The starting design is a 68-residue minibinder against deoxyuridine 5'-triphosphate nucleotidohydrolase from Ehrlichia canis. All structures and outcomes here are model predictions, not experimental results.

Target sequence: MKNNTDILIKVIKLNSNNLPLPSYSTENSSGMDLYSAMTQDVILAPGCRACINTGIAISVPNGYEAQVRPRSGLALKFGITVLNTPGTIDADYRGEIKVILINLGHETYTIKYGDRIAQMVIAPVIHASWNLVKDLDDDTTKRGDQGFGSTGI

Starting binder: SMTPLDAAALIVAEARRQNKNALYVASEPGLDDPDPNAIKLPLFVERDGETRLEGIYVQSGDRLRRIR

Predicted complex (target, then binder):
Amino acid sequence: MKNNTDILIKVIKLNSNNLPLPSYSTENSSGMDLYSAMTQDVILAPGCRACINTGIAISVPNGYEAQVRPRSGLALKFGITVLNTPGTIDADYRGEIKVILINLGHETYTIKYGDRIAQMVIAPVIHASWNLVKDLDDDTTKRGDQGFGSTGI
Amino acid sequence: SMTPLDAAALIVAEARRQNKNALYVASEPGLDDPDPNAIKLPLFVERDGETRLEGIYVQSGDRLRRIR
Repeated sequence: MKNNTDILIKVIKLNSNNLPLPSYSTENSSGMDLYSAMTQDVILAPGCRACINTGIAISVPNGYEAQVRPRSGLALKFGITVLNTPGTIDADYRGEIKVILINLGHETYTIKYGDRIAQMVIAPVIHASWNLVKDLDDDTTKRGDQGFGSTGI
Repeated sequence: SMTPLDAAALIVAEARRQNKNALYVASEPGLDDPDPNAIKLPLFVERDGETRLEGIYVQSGDRLRRIR
């Protein structure tokens, strides 16, 4: 049994009871497969895009986000990718997870119910606060560019 | 003969000629058509940041017609 350091994420199914939940395919996988919940075949011509329902909604814990990323196999073989990769799912989003696929290939691609169309990665989120200054610190690496008689400009 | 993929390409091309932001064509059996092999091909477009049904075509053999 793997170390139970996973974060717990609430998930609901939206008219997708016969689809598996996203899961990691190997113990070292960074992403979980997302499935198409589109009940009609989606015929995606070259240069076209479609918003694909996944049939799930999640509640990501504060301090984390979910990211929708393309599957490398779809990208290499068919030119299918996630247009807005990584598609960010904030901790306060409660809507259906949707995947915006684009066909950058040369042939029409059909997306069917239950196809694995993307992957989802869970990642920590770091917020920044600004410290407004008048100049950046004395980074000595900038000084390595002084190749022109540095004392005289 | 025309395939559903060929029909979808024609539908998208026509939508683009009409200045519609075509997204995709769906496919489902054409259960209401006298031809038992008919295929219903809904066209979806982007409008106001959303996916909208723009029209519905039916393919029967090499024929393609719009029904909505």

The binder's first strand pairs with a target strand, with Val25 and Ser27 making backbone hydrogen bonds to target Ile43 and Asp41. Along that binder strand, Leu23 rests on target Arg49, Tyr24 covers target Val42 and Ala50, and Ala26 and Glu28 meet target Gln40. From the binder's first helix, Leu5 reaches target Thr108 and Ala8 touches target Ile43.

Each candidate makes swaps in the parent sequence, the best binder so far, and is compared with it.

Problem: Briefly, what does S27A + I67V do to predicted binding?

Solution: Next to nothing, so the parent sequence stays. Like serine, binder Ala27 bonds to target Asp41 through its backbone and touches target Ile43, suggesting the hydroxyl is dispensable. Binder position 67 has no lasting target contact either way.

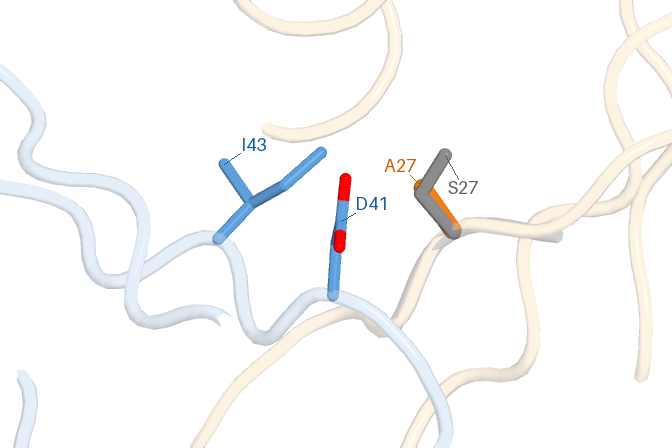
S27A beside target Asp41 and Ile43, with the old side chain gray, the new one orange and target residues blue. Each close-up shows one of several predicted models, with close polar atoms joined by dashes; the text counts only contacts that most of the models share.

Problem: Does R16E + Y24D help or harm modelled binding?

Solution: It harms it greatly and is dropped. Binder Arg16 had grazed target residues Pro46 to Cys48, and Tyr24 had covered target Val42 and Ala50; now the binder cannot be placed reliably. A carboxylate probably suits that nonpolar patch poorly, though the charge reversal on the helix may also matter.

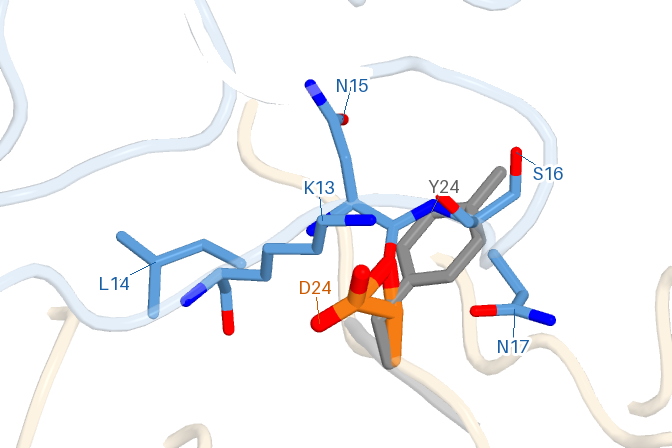
Y24D, with the old binder laid onto the new pose, near target residues Lys13 to Asn17.

Problem: Any predicted binding penalty from P4L + Y24F?

Solution: Yes, a penalty, and the pair is set aside. On the binder's helix, Leu4 leans on target Ile43, which proline only brushed, while binder Ser27 loses its contact there. Phe24 keeps tyrosine's partners, target Val42 and Ala50. Crowding around target Ile43 is one possible cause.

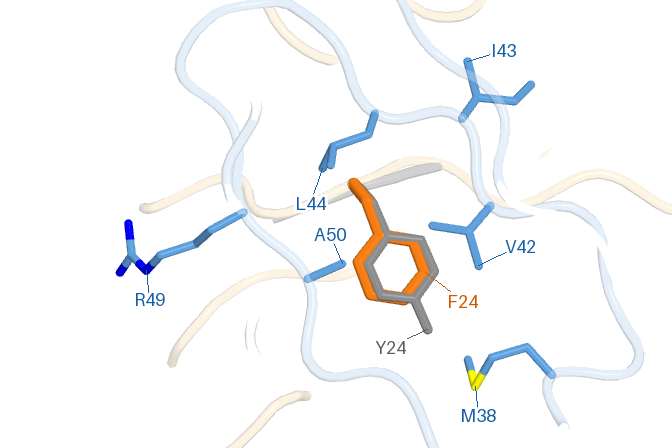
Y24F among target Val42, Leu44, Arg49 and Ala50.

Problem: In short, how does A26L affect computed binding?

Solution: It improves it slightly and joins the parent sequence. Alanine at this strand position reached only target Gln40; leucine also reaches target Val42, plausibly burying more nonpolar surface. Binder Val12 now touches target Ala45, and binder Arg16 hydrogen-bonds to the backbone of target Pro46.

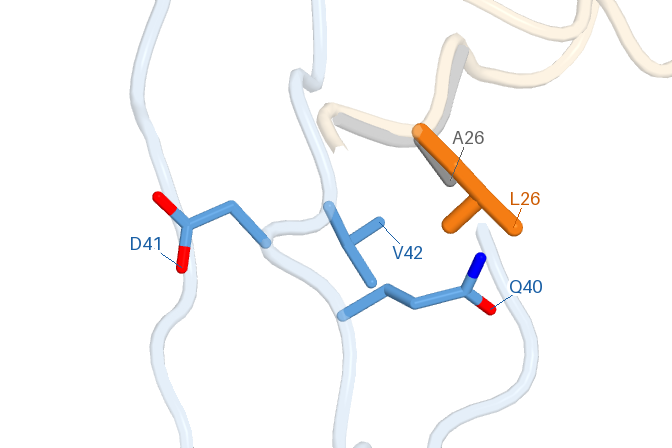
A26L beside target Gln40, Asp41 and Val42.

Problem: Put plainly, is V12S + Y24I expected to help or harm binding?

Solution: It harms it badly, and neither swap is kept. No dependable pose remains to show binder position 12 against target Ala45, or position 24 against target Val42 and Ala50. Serine is polar and isoleucine lacks a broad ring, so either could spoil the packing.

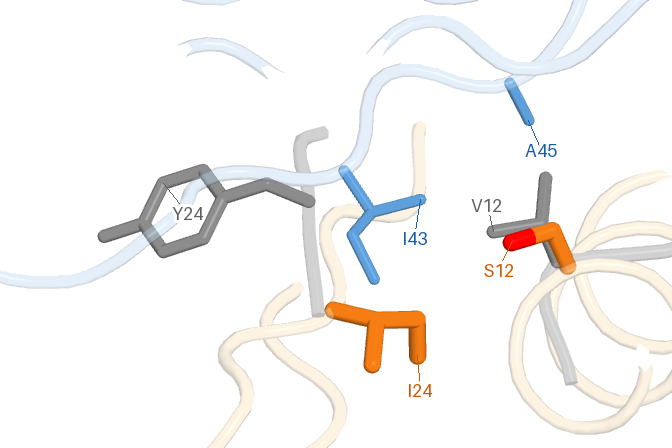
V12S + Y24I, with the old binder laid onto the new pose, near target Ile43 and Ala45.

Problem: Is there a modelled binding cost to P4F + L5H?

Solution: Yes, so the parent sequence stands. Binder Phe4 settles on target Ile43, while His5 keeps leucine's contact with target Thr108 and adds a hydrogen bond to target Thr110. The binder strand gains contacts too, but Val12 leaves target Ala45. Bulky rings may shift the helix enough to outweigh those gains.

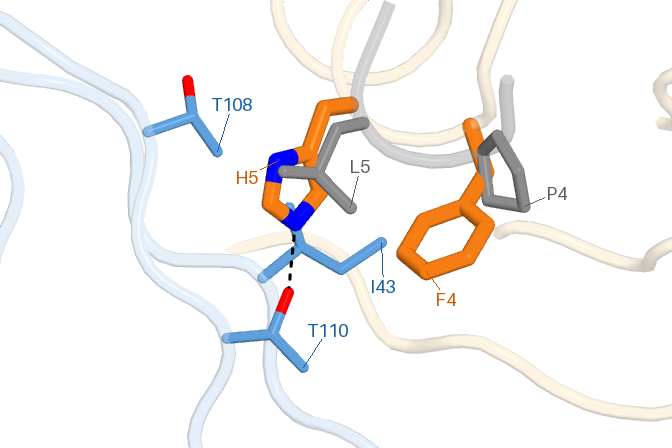
P4F + L5H beside target Ile43, Thr108 and Thr110.

Problem: Briefly, what does Y24F + S27A do to predicted binding?

Solution: It improves it, and both swaps carry forward. Each position keeps its contacts, and binder Leu23 gains a backbone hydrogen bond with target Arg49. A ring without a hydroxyl may better suit target Val42 and Ala50, which would point to P4L as the earlier liability, but neither swap is tested alone.

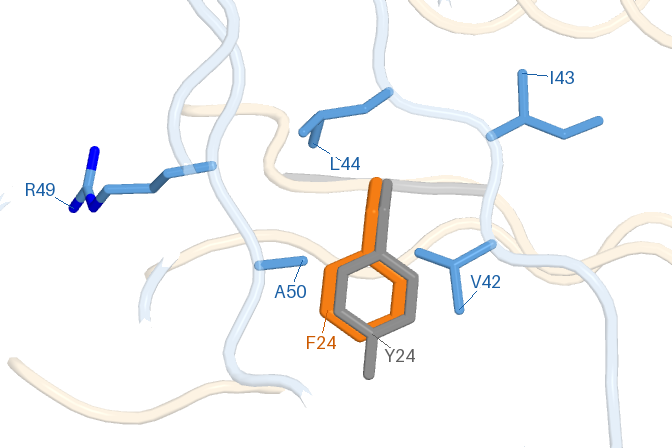
Y24F beside target Val42, Ile43, Leu44, Arg49 and Ala50.

Problem: Does F24A + L26A help or harm computed binding?

Solution: It harms it severely and is discarded. Binder Phe24 and Leu26 had shared target Val42, also reaching target Ala50 and Gln40 respectively. With two alanines the binder's placement is uncertain, probably because methyl groups cannot span that surface.

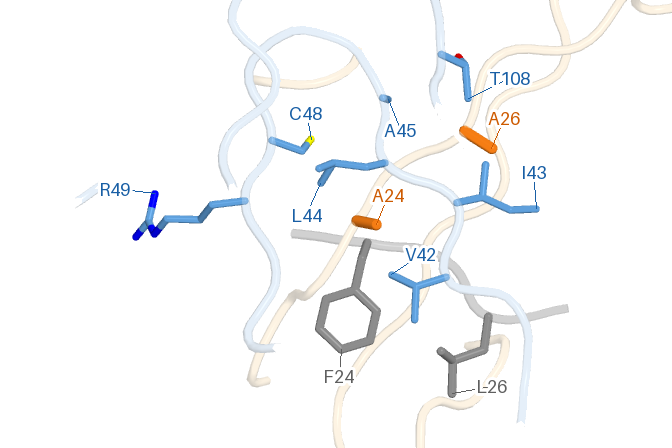
F24A + L26A near target Val42, Ile43, Leu44 and Arg49.

Problem: Any predicted binding penalty from V12L + R16W?

Solution: Yes, a large one, so the parent sequence is unchanged. Binder Val12 had touched target Ala45, and Arg16 had bonded to target Pro46; this candidate has no trustworthy pose. The larger side chains may fit poorly against this turn in the target.

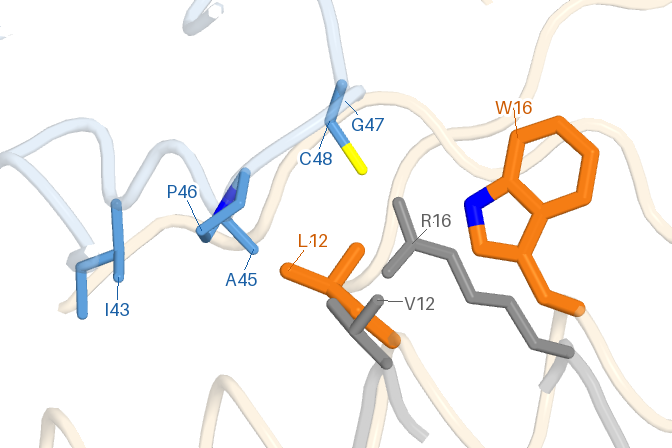
V12L + R16W near target Ala45, Pro46, Gly47 and Cys48.

Problem: How does L23V affect modelled binding?

Solution: It impairs it sharply, and leucine stays. Binder Val23 retains both the backbone hydrogen bond and the packing with target Arg49, so the contacts do not explain the drop.

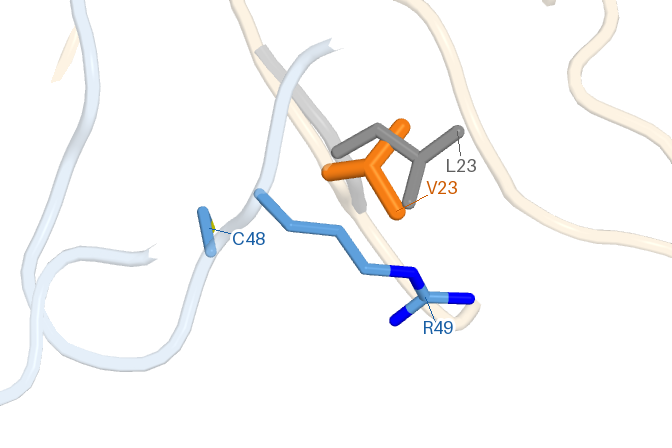
L23V beside target Cys48 and Arg49.

Problem: Is F24A + D33S expected to help or harm binding?

Solution: It harms it greatly and is not kept. Binder Ala24 merely skims the patch that phenylalanine covered, while binder Leu5 and Leu26 lose target Thr108 and Gln40 respectively. Position 33, in a binder loop, makes no stable target contact before or after, so the missing ring is the likelier cause.

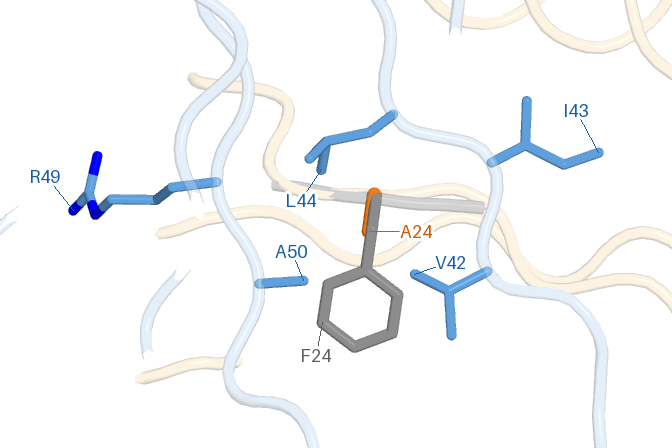
F24A among target Val42, Ile43, Leu44, Arg49 and Ala50.

Problem: Does R16W alone carry a computed binding penalty?

Solution: Yes, a heavy one, and arginine remains. Tryptophan lies against target Gly47 and Cys48 but gives up the hydrogen bond to the backbone of target Pro46. Binder Leu5 gains target Ile43, while Leu26 loses target Gln40. This turn seems to prefer a flexible hydrogen-bond donor to a bulky ring.

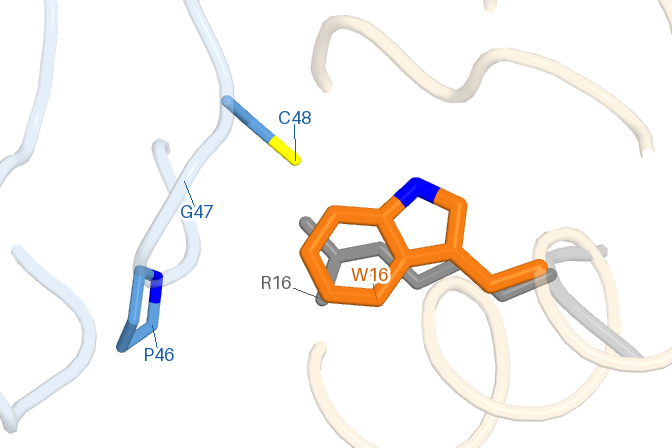
R16W beside target Pro46, Gly47 and Cys48.

Problem: Briefly, what does V45I + R52Y do to predicted binding?

Solution: It has no real effect, and the parent sequence holds. These positions lie on the binder's second and third strands, and neither the old nor the new residues consistently touch the target.

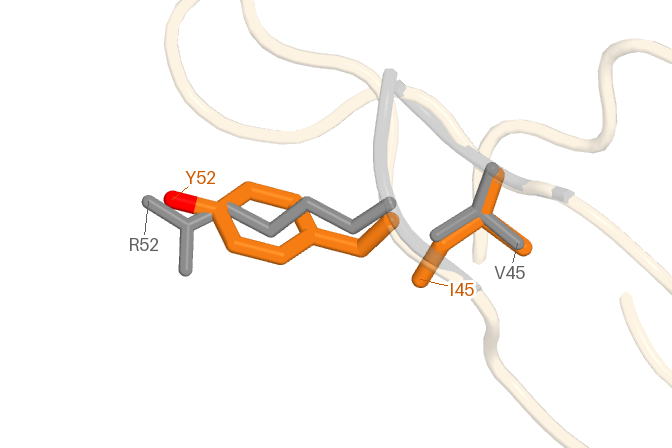
V45I + R52Y, with no target residue close enough to draw.

Problem: Does L5A + A22P help or harm modelled binding?

Solution: It helps greatly, and both swaps are kept. Binder Ala5 still touches target Thr108, and Pro22, like alanine, only grazes target Cys48, so contacts leave the gain unexplained. Proline may stiffen the loop entering the first strand, or alanine may let the helix settle more easily; neither can be credited alone.

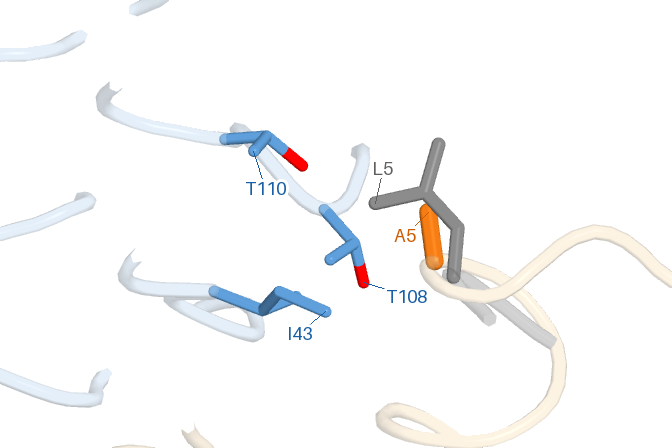
L5A beside target Ile43, Thr108 and Thr110.

The best design overall carries L5A + A22P + Y24F + A26L + S27A. It is predicted to bind far better than the start, with a confidently modelled interface.

Final binder: SMTPADAAALIVAEARRQNKNPLFVLAEPGLDDPDPNAIKLPLFVERDGETRLEGIYVQSGDRLRRIR

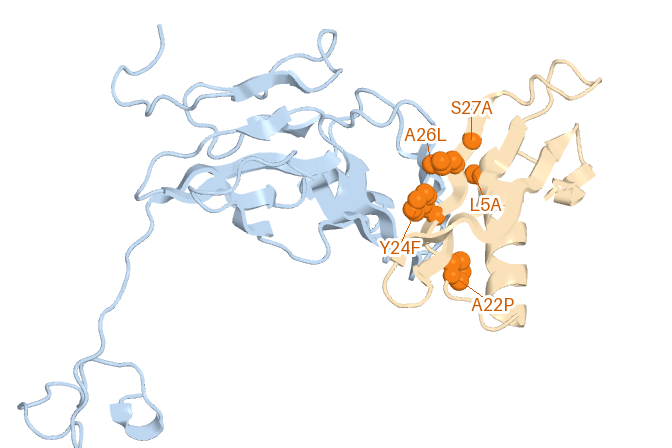
The final complex, with the target pale blue, the binder pale orange and side chains that differ from the start as orange spheres.

For this target, the predictions favor a binder strand whose positions 23, 25 and 27 make backbone hydrogen bonds with target Arg49, Ile43 and Asp41. They favor leucine at 23, an aromatic ring at 24 over target Val42 and Ala50, and, slightly, leucine at 26. Alanine suffices at 27, and binder Glu28 supplies a hydrogen bond to target Gln40.

On the binder's helix, the favored arrangement has compact nonpolar residues at 5, 8 and 12, with Arg16 bonding to the backbone of target Pro46. Ala5 is favored together with Pro22 in the binder's loop. The predictions argue against valine at 23 and tryptophan at 16 and, from combined swaps only, against losing the ring at 24 or adding bulk at 4.